# Minibinder substitutions against a Cellulomonas MarR family regulator

The target is a DNA-binding MarR family transcriptional regulator from Cellulomonas.

Target sequence: MADRITVTLHELVALLDAYADDVLRAEHAITFGDYRYLATLAELDRPDITELARCLMLTKAAVSKHLPSLEARGWVERSADPAHGRRVVVGLTPAGVRVVDEAGGRLDADFAATFTGGHPPLDLDALHAGLRTAVVRVQEKLGGPPPR

Starting binder: SNLFEEVEKFEDADDLLDFMYYQYQELFRAKSKEELEELLEVYEKAKEKFKELIPKVEDPEDRKFLERIFSMISNSFLFSFARLMEAKQ

A model of the two together, with the target as the first chain:
């Protein structure tokens, strides 16, 4: 069987997601699915539903259907965009920010320890730099501007 | 098994695709060839369910988007399944 870098990348992401789901459920009372919403909101900073759905790889309908449960948990809030009166934006509440910071920090530390603590230990900085370089090169091939 | 019954209960293609991604993750927890084969059976049932649900998506752009996601998950699942089955031989 051919062992290709693209297959390895997909498998790595799936493994990281599965592990994160275990930790999140056990330690933070949140599923990986719900955490993805909160983490994405932390990165995008008050996106509209269209942008949030695109980043999550979901339909707008699915996002709209799911947001009420996150609001009921006190993690997110919806509001009108002051600059575009018809546009609804989604943001984290202070409680939602705390979940992302605490759970995200926990996961980051655990993954870093896992990667650097094995035999042979991985050079995490070199790995990250290599992956960022690859992202830039593929985006340029697709005709997009290089990421910052 | 309960997973076959769970598949039949999905009413939204988005929820089914989320389920399929979780099943893809389960490939990497399987401890035997038999467990991998069980996952493939659930996966094939989910593919048939997707074909049933996708025509119900009203927005054509959403339908096209969901079909793209389905193809991405399906290709990943089948490729990793084949690799894992060979490794357990």
């Amino acid at each position: 069987m051919a062992d290709r870098i693209t297959v390895t990348l997909h498998e790595l992401v799936a493994l990281l997601d599965a592990y994160a789901d275990d930790v999140l459920r056990a330690e933070h009372a949140i599923t990986f699915g719900d955490y993805r919403y909160l983490a994405t909101l932390a990165e995008l900073d008050r996106p509209d539903i269209t942008e949030l759905a695109r980043c999550l790889m979901l339909t707008k309908a699915a996002v709209s259907k799911h947001l009420p449960s996150l609001e009921a948990r006190g993690w997110v809030e919806r509001s009108a965009d002051p600059a575009h009166g018809r546009r609804v934006v989604v943001g984290l509440t202070p409680a939602g920010v705390r979940v992302v910071d605490e759970a995200g920090g926990r996961l980051d530390a655990d993954f870093a320890a896992t990667f650097t603590g094995g035999h042979p230990p991985l050079d995490l900085d070199a790995l990250h730099a290599g992956l960022r370089t690859a992202v830039v090169r593929v985006q340029e091939k697709l005709g997009g501007p290089p990421p910052r | 098994s309960n997973l076959f019954e769970e598949v039949e209960k999905f009413e939204d293609a988005d929820d089914l695709l989320d389920f399929m991604y979780y099943q893809y993750q389960e490939l990497f927890r399987a401890k035997s060839k038999e467990e991998l084969e069980e996952l493939l059976e659930v996966y094939e049932k989910a593919k048939e369910k997707f074909k049933e649900l996708i025509p119900k998506v009203e927005d054509p752009e959403d339908r096209k988007f969901l079909e793209r996601i389905f193809s991405m998950i399906s290709n990943s699942f089948l490729f990793s399944f084949a690799r894992l089955m060979e490794a357990k031989q």

All structures and outcomes here are computed, not measured, so real binding may differ.

## Tyr21Leu, Phe28Met and Arg83Lys

Against the starting design, our initial template, these substitutions are predicted to leave a far poorer binder. In the template, Tyr21 hydrogen bonds to target Asp17, Phe28 rests on target Glu11, Ala14 and Leu15, and Arg83 forms a salt bridge with that same glutamate. The mutant cannot be placed reliably on the target, so there are no new contacts to compare and no single substitution to blame.

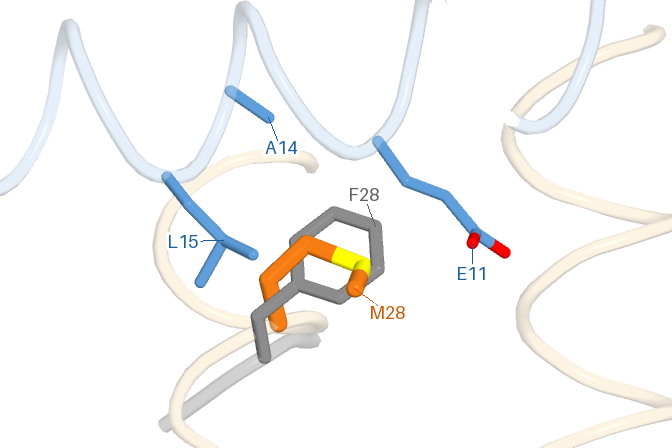
Phe28Met near target Glu11, Ala14 and Leu15, with the old side chain gray, the new one orange and target residues blue. In every panel, a dashed line is a polar contact in that particular model; only those that persist from model to model count as bonds in the text.

## Gln25Ser, Phe28Leu and Leu66Val

Built from the template, this mutant is modelled as neither stronger nor weaker. Ser25 hardly reaches target Ala14 and Ala18, Val66 only grazes target Thr59, and Leu28 keeps target Glu11 and Leu15 but gives up Ala14. Binder Arg29 also loses its backbone hydrogen bond to target Ala18. A new salt bridge from binder Asp59 to target Lys60 may offset these losses. The template stays.

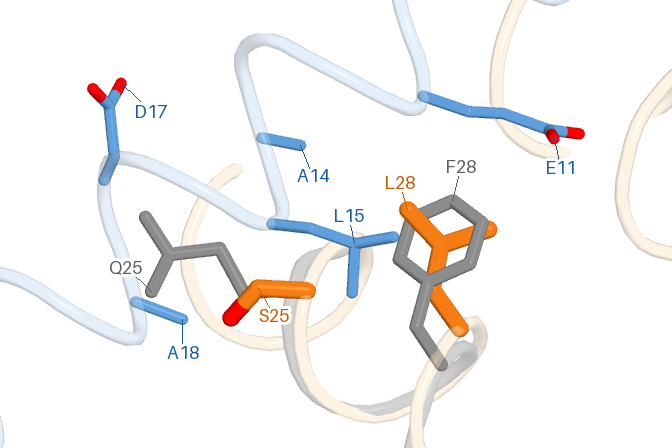
Phe28Leu and Gln25Ser beside target Glu11, Ala14, Leu15 and Ala18.

## Tyr21Ser and Arg29Leu

This mutant's predicted affinity is much lower than the template's. Both positions lie on binder helix 2 and originally face acidic residues. Ser21 no longer holds target Asp17, while Leu29 touches target Ala18 but cannot replace arginine's salt bridge to target Asp22. The binder shifts, and its Tyr24 and Gln25 find new hydrogen bonds, apparently too little compensation.

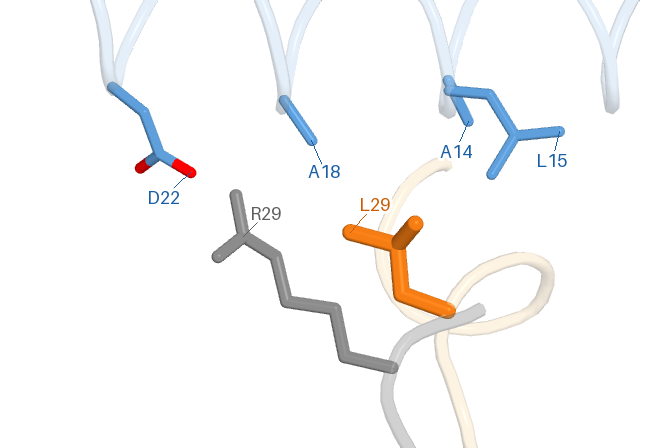
Arg29Leu near target Ala18 and Asp22.

## Tyr22Phe, Ile69Lys and Phe79Leu

Against the template, these substitutions are predicted to give a better binder. On helix 4, Ile69 only brushes target Met57, whereas Lys69 donates a hydrogen bond to its backbone. Leu79 keeps target Met1 but loses Val7, and position 22 goes from marginal contact to nothing consistent. The credit cannot be divided among the three, and all carry forward into the new template.

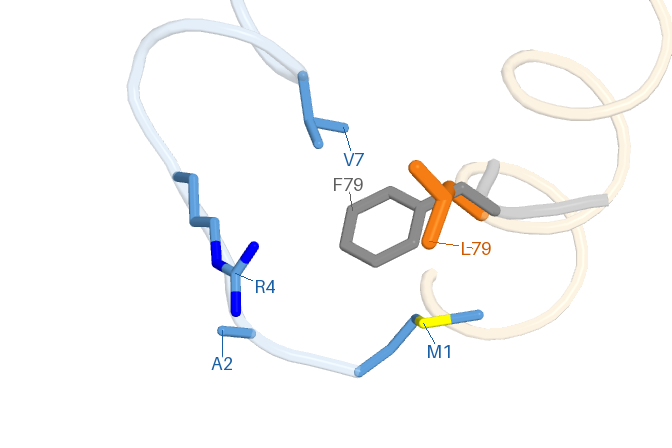
Phe79Leu near target Met1 and Val7.

## Phe65Met

Toward the target, the Phe65Met mutant is computed to be the stronger binder. Phe65 lies against the target loop at Met57 and Leu58, and methionine keeps both while also reaching Thr59. A flexible hydrophobic chain probably follows this loop better than a rigid ring does. Binder Leu79 also picks up target Val7. This mutant becomes the template.

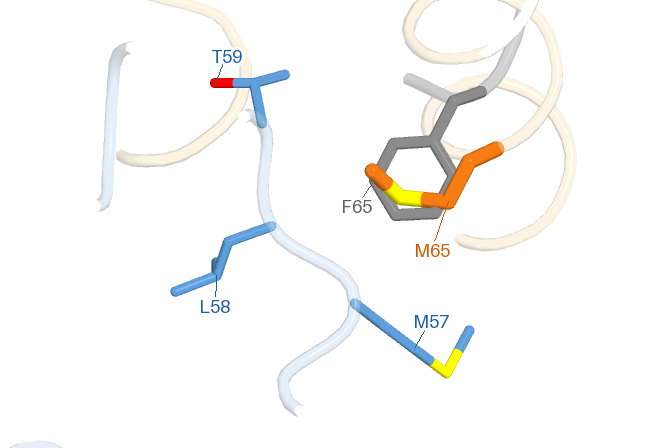
Phe65Met against target Met57, Leu58 and Thr59.

## Gln25Lys and Asp62Glu

Compared with the template, this pair has lower predicted affinity. Lys25 keeps target Ala18 but leaves Ala14. Glu62 stays on target Thr59 and adds a hydrogen bond to the backbone of target Lys60, yet binder Met65 loses Thr59. The lost packing may outweigh the added bond, and neither substitution is kept.

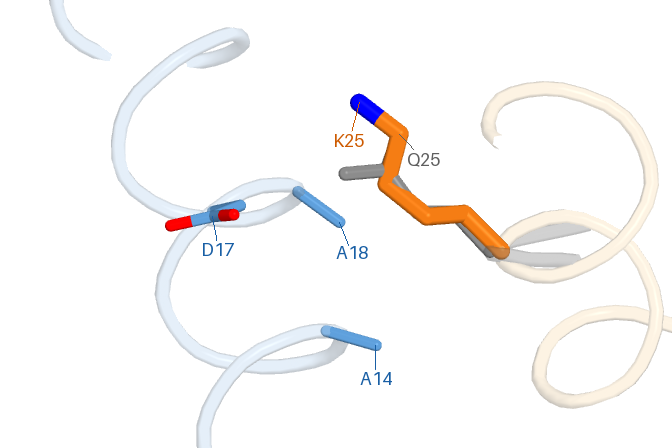
Gln25Lys near target Ala14, Asp17 and Ala18.

## Tyr24Phe and Phe28Leu

These substitutions are expected to make the template a better binder. Tyr24 contacts only target Ala14, but Phe24 spreads across His10, Glu11 and Ala14. Leu28 covers target Glu11 and Leu15, just as Phe28 does in the template. Dropping the hydroxyl and shrinking the neighbor one helical turn away may let the ring settle closer, though neither change is tested alone. Both join the template.

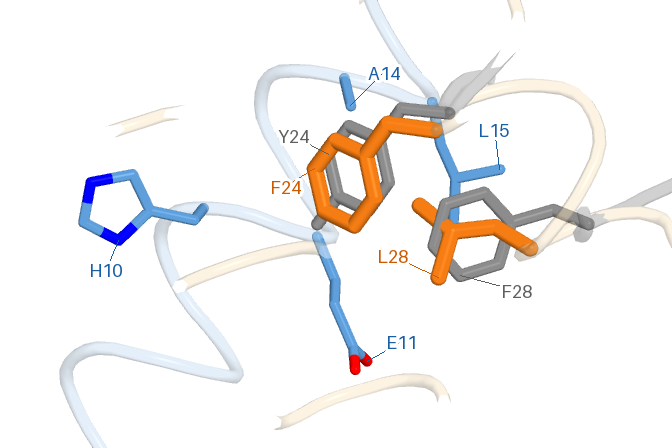
Tyr24Phe and Phe28Leu against target His10, Glu11, Ala14 and Leu15.

## Asp14Asn, Tyr21Phe and Gln25Ala

Built from the updated template, this mutant is the weaker binder in the prediction. Asn14 preserves the hydrogen bonds to target Thr59 but removes a negative charge, and the salt bridges from nearby binder Asp12 and Asp15 to target Lys65 disappear. Phe21 gains target Val13 but has no hydroxyl for target Asp17. Ala25 gives up target Ala18 and the hydrogen bond to the backbone of target Ala14. The added nonpolar contact apparently does not repay these polar losses.

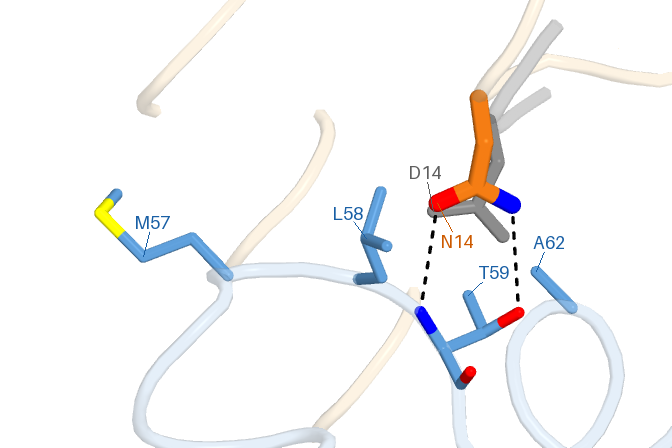
Asp14Asn beside target Leu58, Thr59 and Ala62.

## Lys69Val

The predicted affinity of Lys69Val is about the same as the template's. Valine exchanges lysine's hydrogen bond to the backbone of target Met57 for nonpolar contact with that residue. Either interaction seems to serve, which cautions against crediting the earlier gain to that hydrogen bond. The template keeps Lys69.

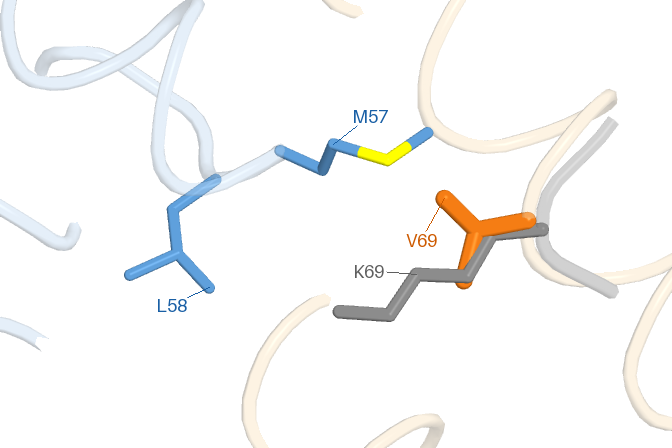
Lys69Val beside target Met57 and Leu58.

## Gln25Tyr and Arg29Phe

Against the template, this pair is predicted to leave a poorer binder. Both rings reach target Leu15, but Tyr25 loses glutamine's hydrogen bond to the backbone of target Ala14, and Phe29 cannot pair with target Asp22. Binder Asp15 also lets go of target Lys65. This end of the patch seems to value polar partners over extra hydrophobic surface.

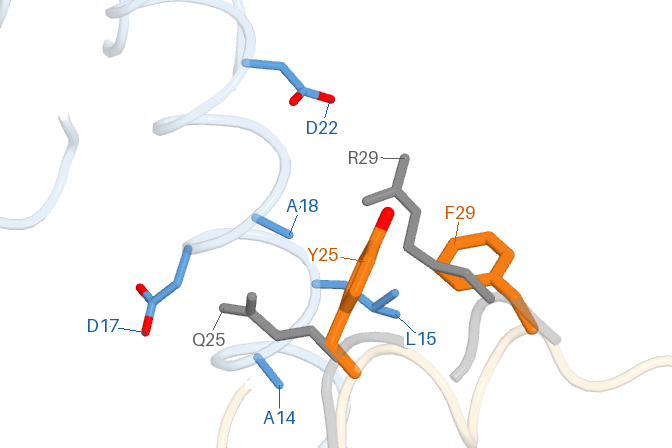
Gln25Tyr and Arg29Phe near target Ala14, Leu15, Ala18 and Asp22.

## Arg29Tyr and Arg83Tyr

Toward the target, this mutant is modelled as much weaker than the template. The arginines pair with target Asp22 and Glu11, respectively, and both salt bridges go. Tyr29 only skims target Leu15, while Tyr83 rests on target Val7, which binder Leu79 loses. New hydrogen bonds from binder Asp62 and Ser76 do not rescue it, plausibly because this acidic helix needs positive partners.

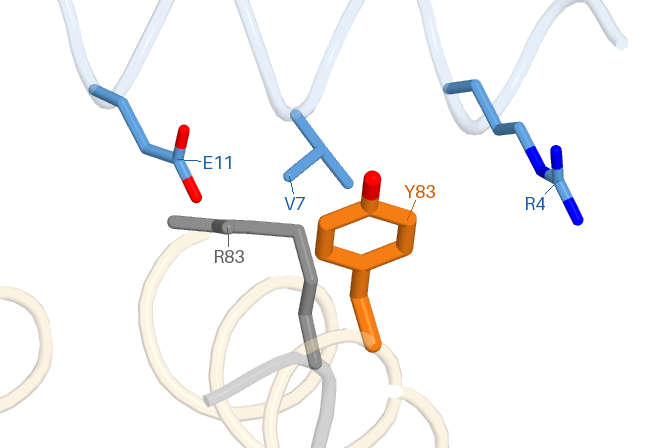
Arg83Tyr near target Arg4, Val7 and Glu11.

## Leu28Thr and Asp62Thr

Predicted affinity for this mutant is far below the template's. Threonine is shorter and more polar than Leu28, which covers target Glu11 and Leu15. It also lacks the charge with which Asp62 pairs with target Lys60. Both parts of the site may therefore suffer, but the model finds no dependable binding arrangement to check this against.

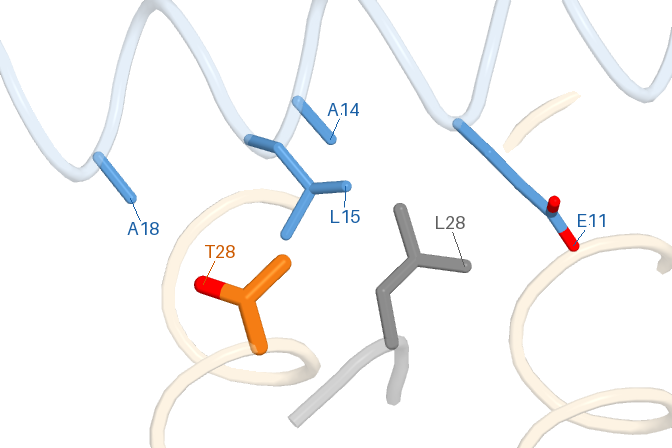
Leu28Thr near target Glu11, Ala14 and Leu15.

## Tyr21Trp and Arg29Tyr

These substitutions are predicted to make the template a poorer binder. Trp21 still hydrogen bonds to target Asp17 and lies over target Val13 and Ala14, preserving much of tyrosine's role. Tyr29 trades the salt bridge with target Asp22 for contact with target Leu15. That lost charge pair is the likelier cause, although tryptophan is not tested separately.

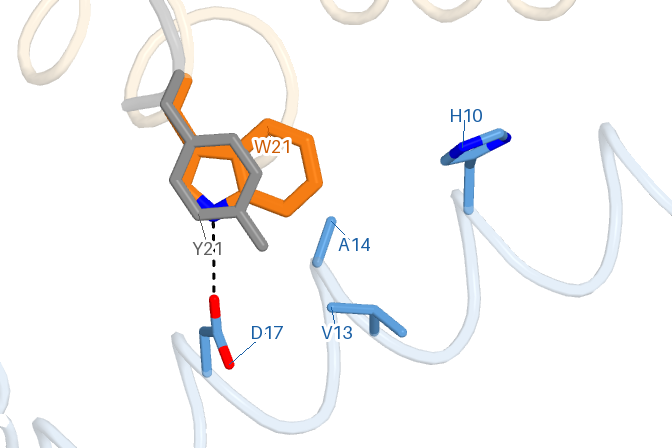
Tyr21Trp against target Val13, Ala14 and Asp17.

## Gln25Lys, Asp62Glu and Met72Thr

Built from the template, this mutant is computed to be the far weaker binder. Lys25 loses target Ala14, including the backbone hydrogen bond. Both Glu62 and binder Asp59 end up without salt bridges to target Lys60, and binder Met65 leaves target Thr59. Position 72 hardly meets target His10 before or after. The drop is larger than for Gln25Lys and Asp62Glu earlier, but the template has changed since, so Met72Thr need not be the reason.

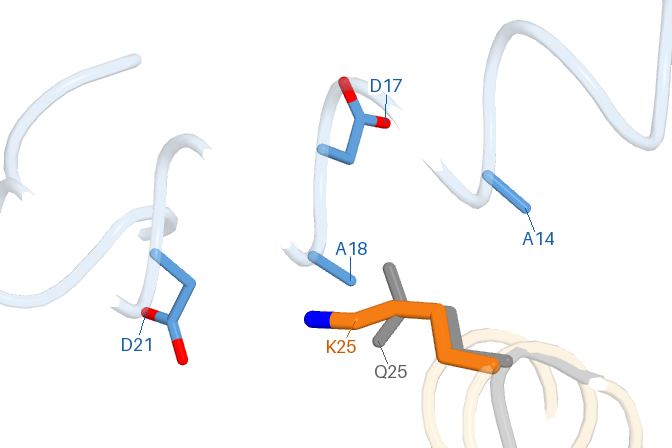
Gln25Lys near target Ala14, Asp17, Ala18 and Asp21.

## Leu28Tyr

Compared with the template, Leu28Tyr has much lower predicted affinity. Tyrosine keeps target Glu11 and Leu15 and adds Ala14, but its neighbors pay for it: binder Phe24 loses target His10 and Glu11, and binder Tyr21 loses target Ala14. Since earlier templates accommodate phenylalanine here, the trouble may be the added hydroxyl, or a large ring crowding the newly seated Phe24.

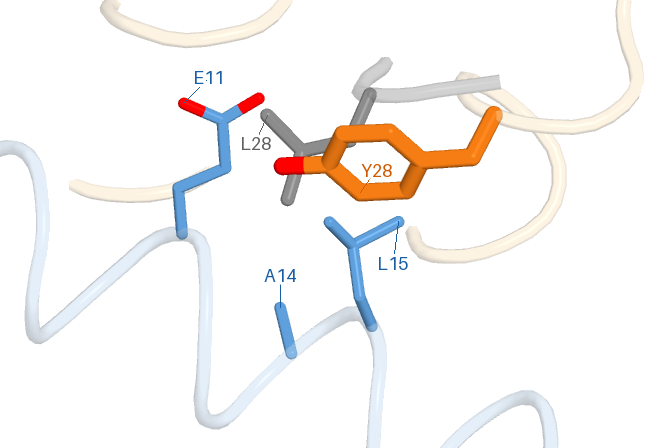
Leu28Tyr against target Glu11, Ala14 and Leu15.

## Leu66Phe and Ser80Ala

Against the template, this pair is expected to leave a far poorer binder. Phe66 touches target Thr59 as leucine does, but binder Asp14 loses its packing on target Leu58 and Thr59 and its hydrogen bond to the latter's backbone. Ala80 lacks the hydroxyl that serine offers target Glu11 and scarcely reaches that residue.

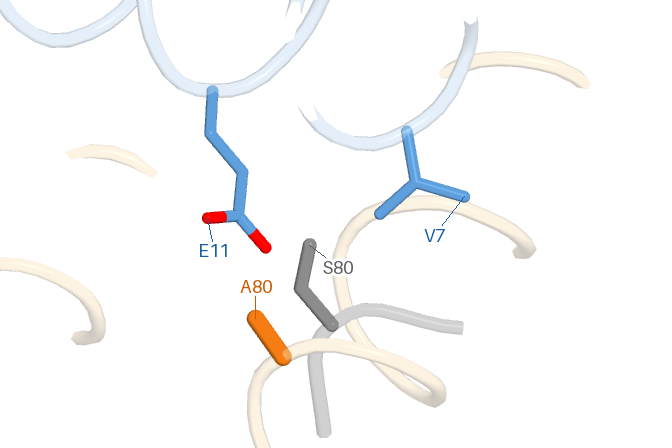
Ser80Ala near target Val7 and Glu11.

## Leu66Phe

On its own, Leu66Phe is the weaker binder relative to the template in the prediction. The ring stays on target Thr59 and binder Asp14 suffers the same losses, suggesting that the extra bulk disturbs its fit against the loop. The drop is smaller than with Ser80Ala included, which points to a real contribution in the model from Ser80's hydrogen bond to target Glu11. The template keeps Leu66.

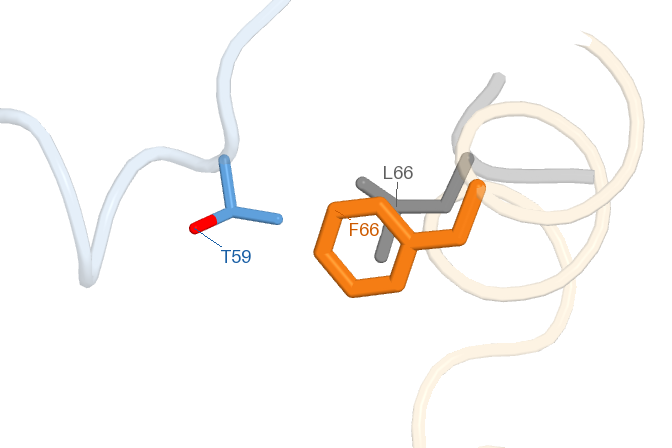
Leu66Phe beside target Thr59.

## The final design and what the target wants

The best design carries Tyr22Phe, Tyr24Phe, Phe28Leu, Phe65Met, Ile69Lys and Phe79Leu. It is predicted to bind far better than the start, with a confidently modelled interface.

Final binder: SNLFEEVEKFEDADDLLDFMYFQFQELLRAKSKEELEELLEVYEKAKEKFKELIPKVEDPEDRKMLERKFSMISNSFLLSFARLMEAKQ

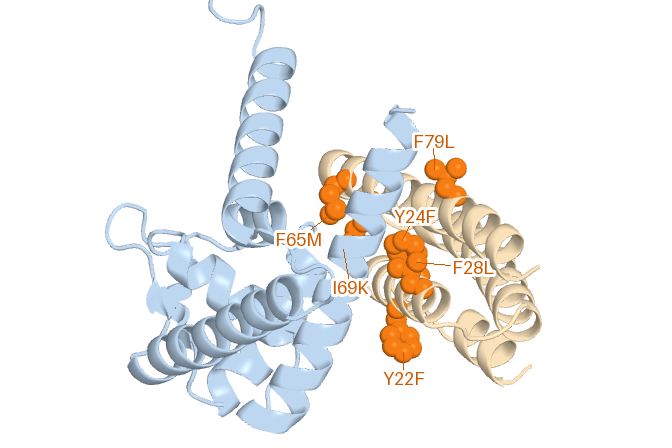
The final complex, with the target pale blue, the binder pale orange and side chains that differ from the start as orange spheres.

Along the target helix from Val7 to Asp22, the predictions favor a snug hydrophobic center, binder Phe24 and Leu28, surrounded by polar partners. Binder Tyr21 donates a hydrogen bond to target Asp17, Gln25 donates one to the backbone of target Ala14, Arg29 pairs with target Asp22, and Ser80 and Arg83 hold target Glu11. Apart from Ser80, the evidence for these polar residues comes from combined substitutions.

At the target loop from Met57 to Thr59, the predictions favor flexible methionine at binder position 65, leucine at 66 and room for Asp14 to hydrogen bond. Position 69 accepts lysine or valine. Binder Asp12 and Asp15 supply negative charge for target Lys65, as Asp59 and Asp62 do for target Lys60.

The changes to avoid, by these predictions, are tyrosine at binder position 28, phenylalanine at 65 or 66, removing the hydroxyl at 80, and trading salt bridges for aromatic contact. A side chain that touches more of the target can still cost its neighbors their fit.